User: The target is a cysteine-rich CPCC domain-containing protein from Chitinophaga pinensis: MYDALSDAGHDDSDDIDDAERNRILREYLQHKIASYRNSFIEELLVSTLKSPIKITGVDVQLFPCPCCGYSTLKLSAEYFICAVCYWEDDGTVDKERISSVNGMSLGEGKVNFQRYGVVAEFLSEKADKDRFAKYYLSH

The starting minibinder is: MNAKKIELDLPDEKLSEEEKEKYEDALYALLEVAMPDMKPSKRKEVFKKIKESDISIEKFNEKLNELLQ

Folding the sequences together gives this model.
Amino acid sequence: MYDALSDAGHDDSDDIDDAERNRILREYLQHKIASYRNSFIEELLVSTLKSPIKITGVDVQLFPCPCCGYSTLKLSAEYFICAVCYWEDDGTVDKERISSVNGMSLGEGKVNFQRYGVVAEFLSEKADKDRFAKYYLSH
Amino acid sequence: MNAKKIELDLPDEKLSEEEKEKYEDALYALLEVAMPDMKPSKRKEVFKKIKESDISIEKFNEKLNELLQ
Repeated sequence: MYDALSDAGHDDSDDIDDAERNRILREYLQHKIASYRNSFIEELLVSTLKSPIKITGVDVQLFPCPCCGYSTLKLSAEYFICAVCYWEDDGTVDKERISSVNGMSLGEGKVNFQRYGVVAEFLSEKADKDRFAKYYLSH
Repeated sequence: MNAKKIELDLPDEKLSEEEKEKYEDALYALLEVAMPDMKPSKRKEVFKKIKESDISIEKFNEKLNELLQ
């Protein structure tokens, strides 16, 4: 569930050299930050730089999570994990069909999200506290 | 392409040490929100590696914009 975060900073791949590790970390950070709402990044940079900041351009096109509706997925139905509710999008759209990778139906995932802010209660402790500010809610 | 861009008003001259620190703090803040579970000591170590030593200030704006792509 959190493997991408482990790869970014806690990787056990000690046999790759420092330059390659640094490149992997930079690409990971670029991917993560590019997916955030412009306003989230603006507010962060304004508070740090103490100067007005404006980000131009449009956000990367992200697909809505079928469980929570936040635009978090690089591609639909390709087993990407939603950064808001942590649903793994295996292409399930039927609310009553059990998703084997999630161990519950999409309907159950939606109820859990409304209750806990994530698809499973044990994830709430580990969930990114800023996730609702980082991503757009699709309609 | 609709890449994001940050527009900073950087002087043509070399930045002061104070200005350089502000921009490095901004880069660190981005690292912090992208890796919220990382321990502070590890995060500082990762930041050093990303800076790759003597960062040119003219390159700083490029680094921020690279992170937004």

Where do they meet?

Advisor: The target offers a largely hydrophobic helical surface, including Leu25, Leu29, Ile33, Phe40, Leu44, Leu45 and Leu49, bordered by Arg21, Asn22 and Arg26. The binder's three helices cover it, while its N-terminal stretch runs along the target loop from Ile53 to Asp59. All structures and binding effects here are computed predictions, not experimental measurements.

User: The starting design is the first baseline. What about L30M with E66A? Binder Leu30 touches target Ile33, Leu44 and Leu45, and Glu66's backbone hydrogen-bonds to target Gln30.

Advisor: Predicted binding is unchanged, so the baseline stays. Met30 keeps target Ile33 and Leu45 but loses Leu44, apparently a fair hydrophobic substitute. Ala66 retains the backbone bond, which needs no particular side chain.

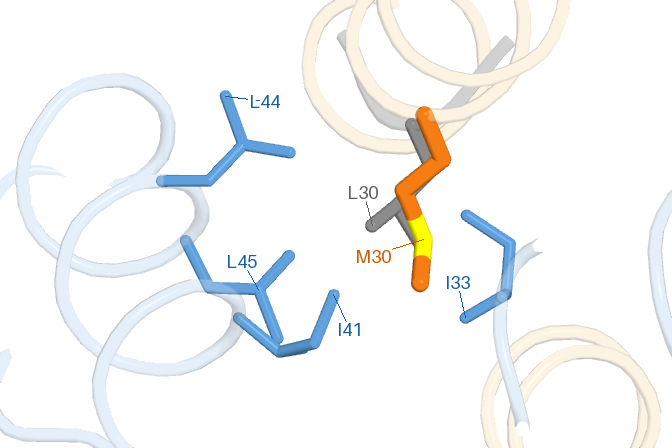
L30M beside target Ile33, Ile41, Leu44 and Leu45, with the old side chain gray, the new one orange and target residues blue. Dashes in these pictures mark polar contacts in a single prediction; the text counts only contacts that most of the models share.

User: And K51E, K63E and L67A? Binder Lys51 has no steady contact, Lys63 sits near the like-charged target Arg26, and Leu67 meets target Gln30 and Ile33.

Advisor: The variant scores below the baseline and has no reliable binding pose. Losing leucine's hydrophobic bulk may outweigh any relief of charge repulsion, though the mutations cannot be separated.

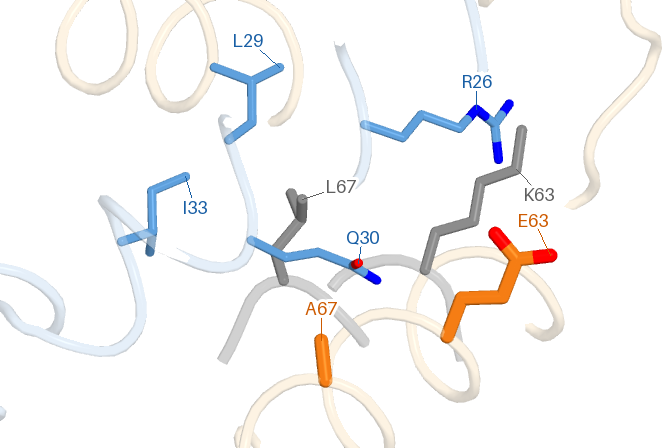
L67A and K63E laid onto the earlier pose, with target Arg26, Leu29, Gln30 and Ile33.

User: What of D25A, E32D and V33P? Binder Asp25 grazes target Thr48, and Glu32 has no stable partner. Val33 contacts target Phe40 and Leu44, and its backbone bonds to Lys134.

Advisor: These are expected to reduce affinity. The model cannot place the binder with confidence, perhaps because proline, lacking a backbone NH, distorts the first helix.

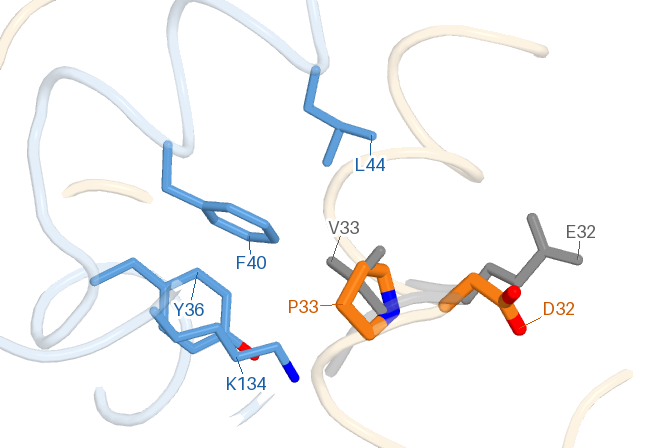
V33P and E32D near target Tyr36, Phe40, Leu44 and Lys134.

User: How about A34L with M35L? Binder Ala34 rests against target Ile33, and Met35 against target Tyr28 and Leu29.

Advisor: The pair underperforms in silico, with an uncertain pose. Leucine may crowd the alanine's spot, or fit less well than the flexible methionine.

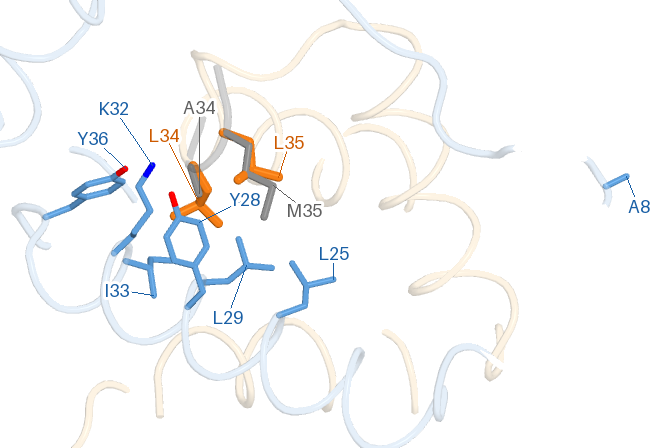
A34L and M35L among target residues including Tyr28, Leu29, Lys32 and Ile33.

User: Next come A26K, L30D and D37E. Binder Ala26 touches target Leu49, Leu30 sits among target Ile33, Leu44 and Leu45, and Asp37 brushes target Lys126.

Advisor: This is predicted to be severely damaging, and no dependable complex emerges. Placing charges against hydrophobic side chains is the likely cost, since they shed water without finding partners.

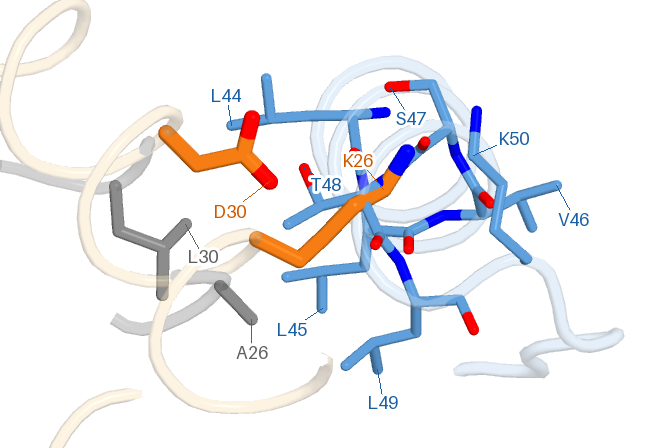
L30D and A26K laid onto the earlier pose, near target Leu44, Leu45 and Leu49.

User: What happens with E7K, A34I and P36S? Binder Glu7 pairs backbones with target Lys54 and touches Thr56, Ala34 meets target Ile33, and Pro36 meets target Asp128.

Advisor: Predicted binding is reduced. The pose shifts: Ile34 reaches target Leu29, Lys32 and Ile33, and binder Asp37 gains a salt bridge to Lys32. However, Lys7 loses the backbone pairing, Ser36 makes only glancing contact, and binder Ala29 leaves target Leu44. The larger residue at 34 may be pushing the binder out of place.

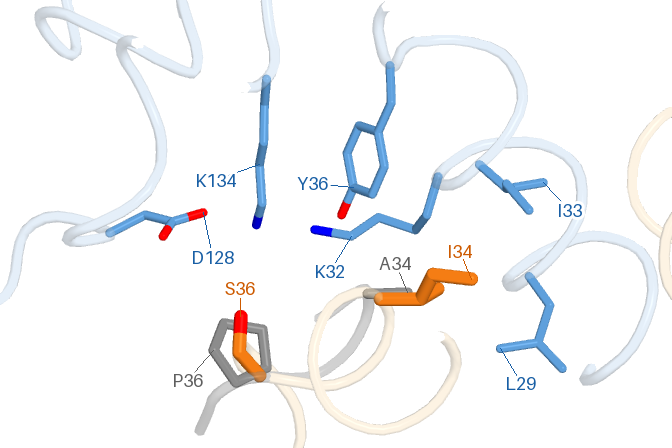
A34I and P36S with target Leu29, Lys32, Ile33, Tyr36, Asp128 and Lys134.

User: And V33F, K42A and I50V? Binder Val33 lies against target Phe40 and Leu44, Lys42 has no lasting contact, and Ile50 skims target Asn22 and Leu29.

Advisor: The trial scores below the baseline, without a trustworthy pose. A phenyl ring may be too large for the space beside target Phe40.

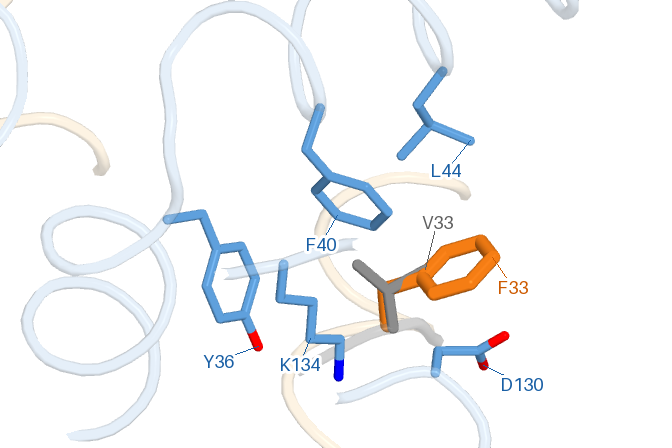
V33F near target Tyr36, Phe40, Leu44, Asp130 and Lys134.

User: What about K22S, K49E and E52T? Binder Lys22 touches target Leu49. Lys49 sits near target Arg21, with a backbone bond to Asn22, and Glu52 has no steady partner.

Advisor: They are predicted to be tolerated, but the baseline stands. Glu49 forms a salt bridge with target Arg21 and a hydrogen bond with Asn22, Ser22 still meets target Leu49, and Thr52 stays free. An exposed salt bridge may be worth little, or the other mutations may offset it.

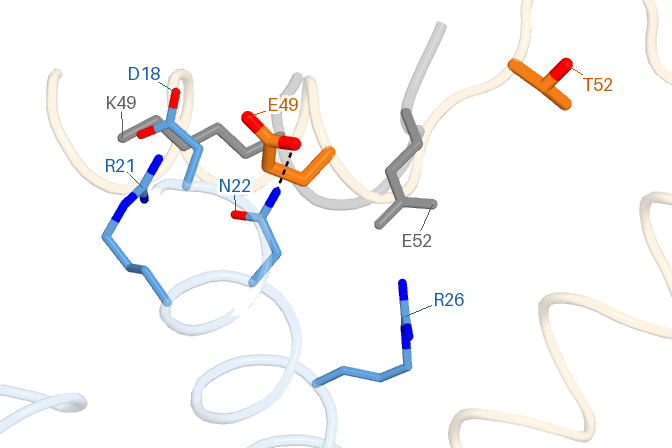
K49E and E52T with target Asp18, Arg21, Asn22 and Arg26.

User: How do K5E and A26F fare? Binder Lys5 bonds through its backbone to target Thr56, and Ala26 touches target Leu49.

Advisor: Predicted binding is sharply reduced, and the placement becomes uncertain. The rigid ring may not fit at 26, or Glu5 may be repelled by target Asp59.

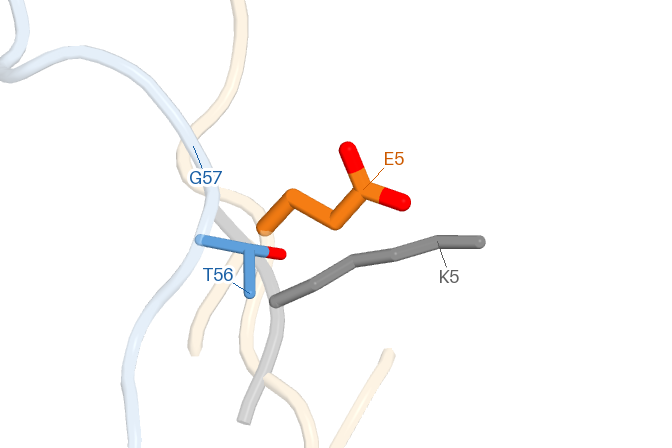
K5E beside target Thr56 and Gly57.

User: And L31I with E52W? Binder Leu31 contacts target Leu29, while Glu52 holds no steady contact.

Advisor: The pair scores level with the baseline and is not kept. Ile31 preserves the hydrophobic contact and Trp52 finds no partner, consistent with so little change.

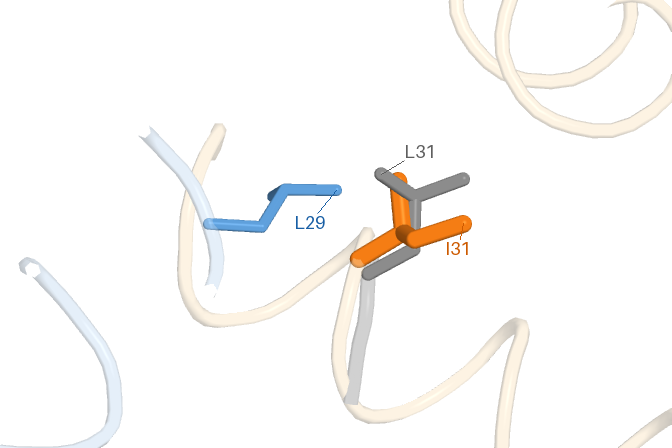
L31I beside target Leu29.

User: What of D25S, A34N and E66Q? Binder Asp25 grazes target Thr48, Ala34 meets target Ile33, and Glu66's backbone bonds to target Gln30.

Advisor: The variant underperforms badly in silico and lacks a credible pose. Asparagine puts a polar group against a hydrophobic surface. Leucine and isoleucine at 34 also appear in losing variants, suggesting limited room, though none is tested alone.

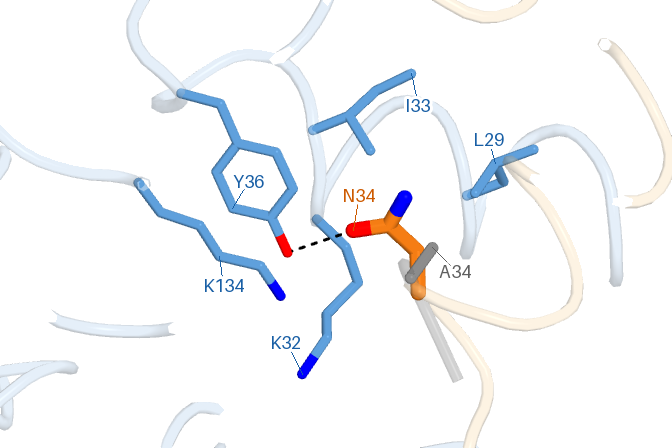
A34N with target Leu29, Lys32, Ile33, Tyr36 and Lys134.

User: Then E13D, Y23L and V33P? Binder Glu13 has no stable partner, Tyr23 touches target Leu49, and Val33 meets target Phe40, Leu44 and Lys134.

Advisor: These are expected to reduce affinity greatly. As in the earlier trial with Pro33, the pose is unreliable, which points to helix disruption. Losing the tyrosine ring could add to the cost.

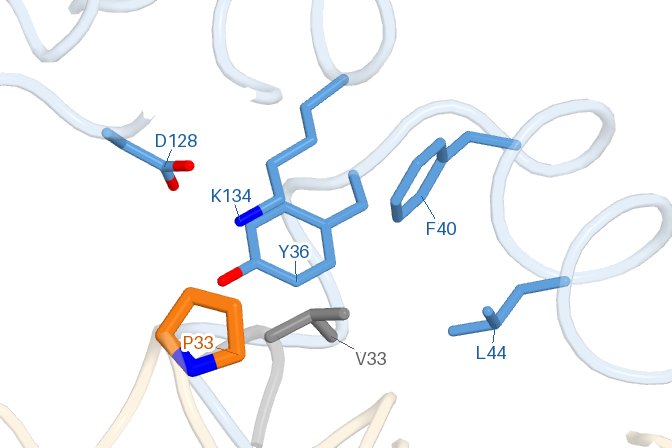
V33P with target Tyr36, Phe40, Leu44, Asp128 and Lys134.

User: What about D25A with K49I? Binder Asp25 brushes target Thr48, and Lys49 lies near target Arg21 while its backbone bonds to Asn22.

Advisor: The pair scores above the baseline and replaces it. Ile49 settles against target Asn22 and Leu25, binder Ile50 gains target Leu29, and Ala25 remains peripheral. Since the glutamate variant also removes the repulsion yet gains nothing, hydrophobic contact seems the likelier benefit. Alanine may also steady the first helix.

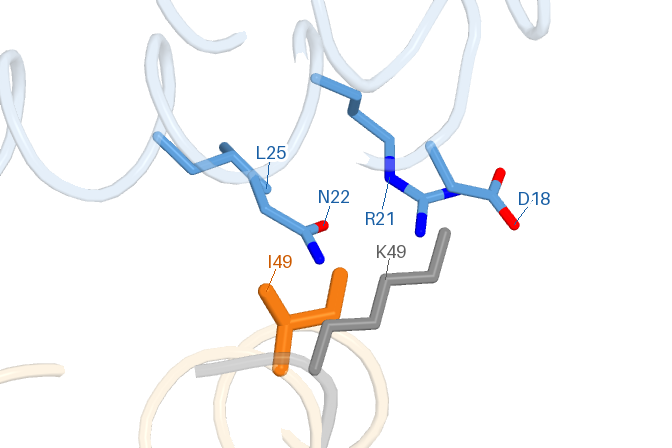
K49I with target Asp18, Arg21, Asn22 and Leu25.

User: And A29V, K42H and L67M? Binder Ala29 touches target Leu44, Lys42 has no lasting contact, and Leu67 meets target Leu29, Gln30 and Ile33.

Advisor: They are predicted to be highly damaging, with no convincing pose. Valine's branching may crowd target Leu44 or weaken the helix. Both variants that replace Leu67 lose ground, so its shape may matter too.

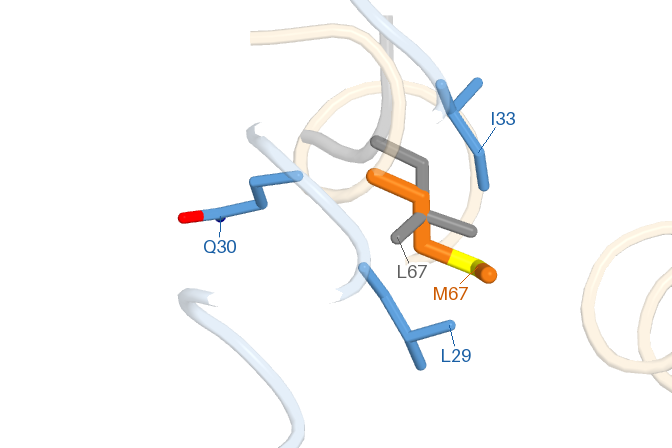
L67M beside target Leu29, Gln30 and Ile33.

User: What about K4R, L8I and V33A? Binder Lys4 hydrogen-bonds to target Asn38 and the Tyr36 backbone, and touches Ile55 and Asp59. Leu8 skims target Leu49 and Ile53, and Val33 meets target Phe40, Leu44 and Lys134.

Advisor: Predicted binding is about unchanged, so the baseline holds. Arg4 adds a bond to the target Ala34 backbone and a salt bridge to Asp59, and Ile8 contacts target Ile53. Ala33 loses target Leu44 but adds a backbone bond to Tyr36. Binder Ile50 and Leu67 both lose target Leu29, possibly cancelling the gains.

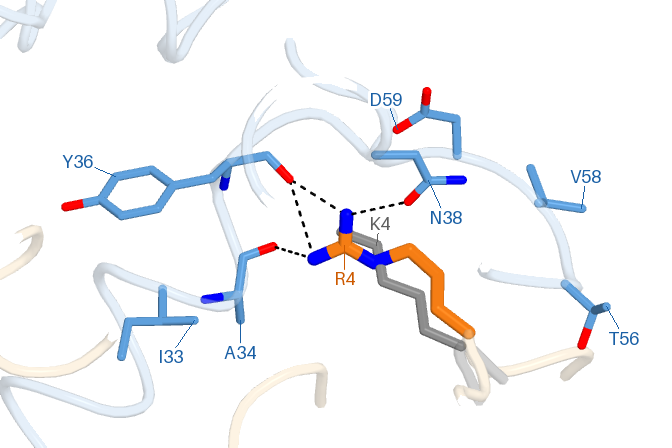
K4R with target Ile33, Ala34, Tyr36, Asn38, Thr56, Val58 and Asp59.

User: Suppose K4R and V33A come with L31I instead? Binder Lys4 and Val33 start with those same contacts, and Leu31 touches target Leu29.

Advisor: This combination is predicted to be advantageous and becomes the baseline. Arg4 bonds to target Asn38 and the backbones of Ile33, Ala34 and Tyr36, a network that suits arginine's broad hydrogen-bonding head. Ala33 again touches target Phe40 and bonds to Tyr36 and Lys134, while Ile31 keeps target Leu29. The edge over the previous trial comes from adding Ile31, retaining Leu8, or both; the contacts do not settle which.

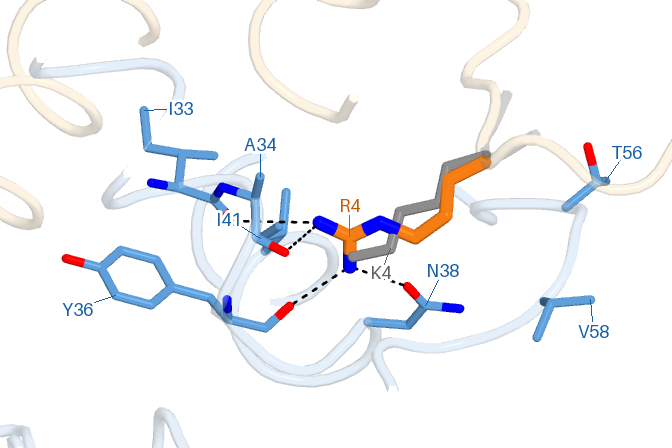
K4R with target Ile33, Ala34, Tyr36, Asn38, Ile41, Thr56 and Val58.

User: How about P36G with M38F? Binder Pro36 rests on target Asp128, and Met38 grazes target Ser6.

Advisor: The pair underperforms in silico. Phe38 gains target Tyr28, but binder Met35 loses it, Ile31 loses target Leu29, and Gly36 makes only light contact. Serine at 36 also accompanies a decline, so proline's rigidity may help hold this loop.

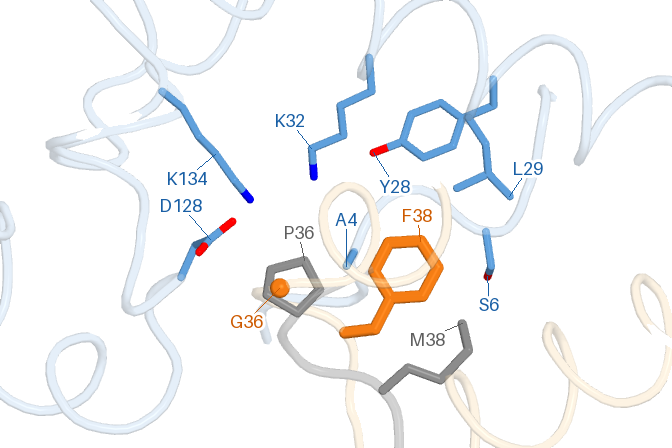
M38F and P36G among target residues including Ser6, Tyr28, Lys32 and Asp128.

User: And A26M, I50T and L68I? Binder Ala26 touches target Leu49, Ile50 meets target Leu25, Arg26 and Leu29, and Leu68 meets target Ile41.

Advisor: These are expected to enhance affinity, and all are kept. Met26 spans target Leu45 and Leu49, and Ile68 reaches target Ile33 as well as Ile41. Thr50 gives up target Leu29 but adds a backbone bond to Arg26. Methionine, flexible and uncharged, may fit where lysine and phenylalanine seem not to, though no mutation can be credited alone.

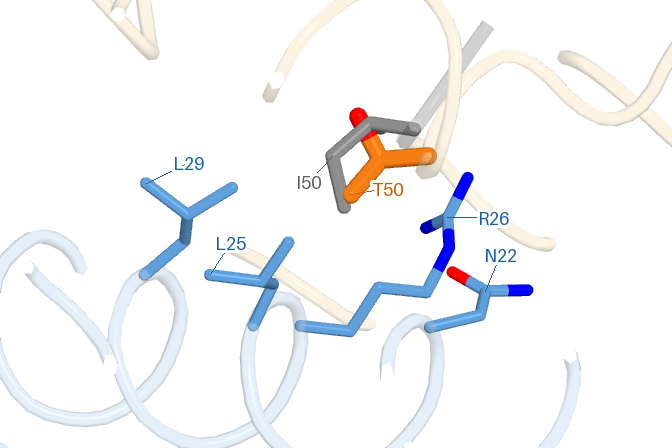
I50T with target Asn22, Leu25, Arg26 and Leu29.

User: Which design comes out best?

Advisor: That last one, which scores far above the start and has a confidently predicted interface. It carries K4R, D25A, A26M, L31I, V33A, K49I, I50T and L68I: MNARKIELDLPDEKLSEEEKEKYEAMLYALIEAAMPDMKPSKRKEVFKITKESDISIEKFNEKLNELIQ

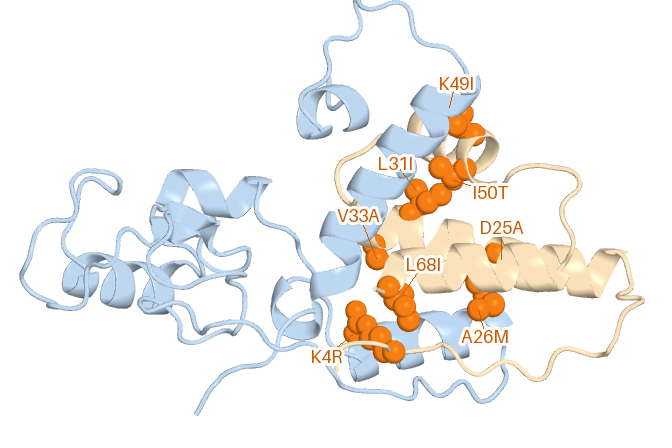
The final complex, with the target pale blue, the binder pale orange and side chains that differ from the start as orange spheres.

User: What does this target want from a binder?

Advisor: The predictions favor well-fitted hydrophobic side chains along its helices: binder Met26 on target Leu45 and Leu49, Leu30 and Ile68 on target Ile33, Ile31 and Met35 on target Leu29, and Ile49 on target Leu25. They also favor keeping binder Leu67 and Pro36, with small alanines at 29, 33 and 34. At the N-terminus, binder residues 5 and 7 pair backbones with target Thr56 and Lys54, while Arg4 bonds to target backbone groups, Asn38 and Asp59.

Because the mutations come in groups, the warnings are inferences. The predictions argue against charges at binder positions 26 and 30, aromatic rings at 26 and 33, proline at 33, and anything larger than alanine at 29 or 34.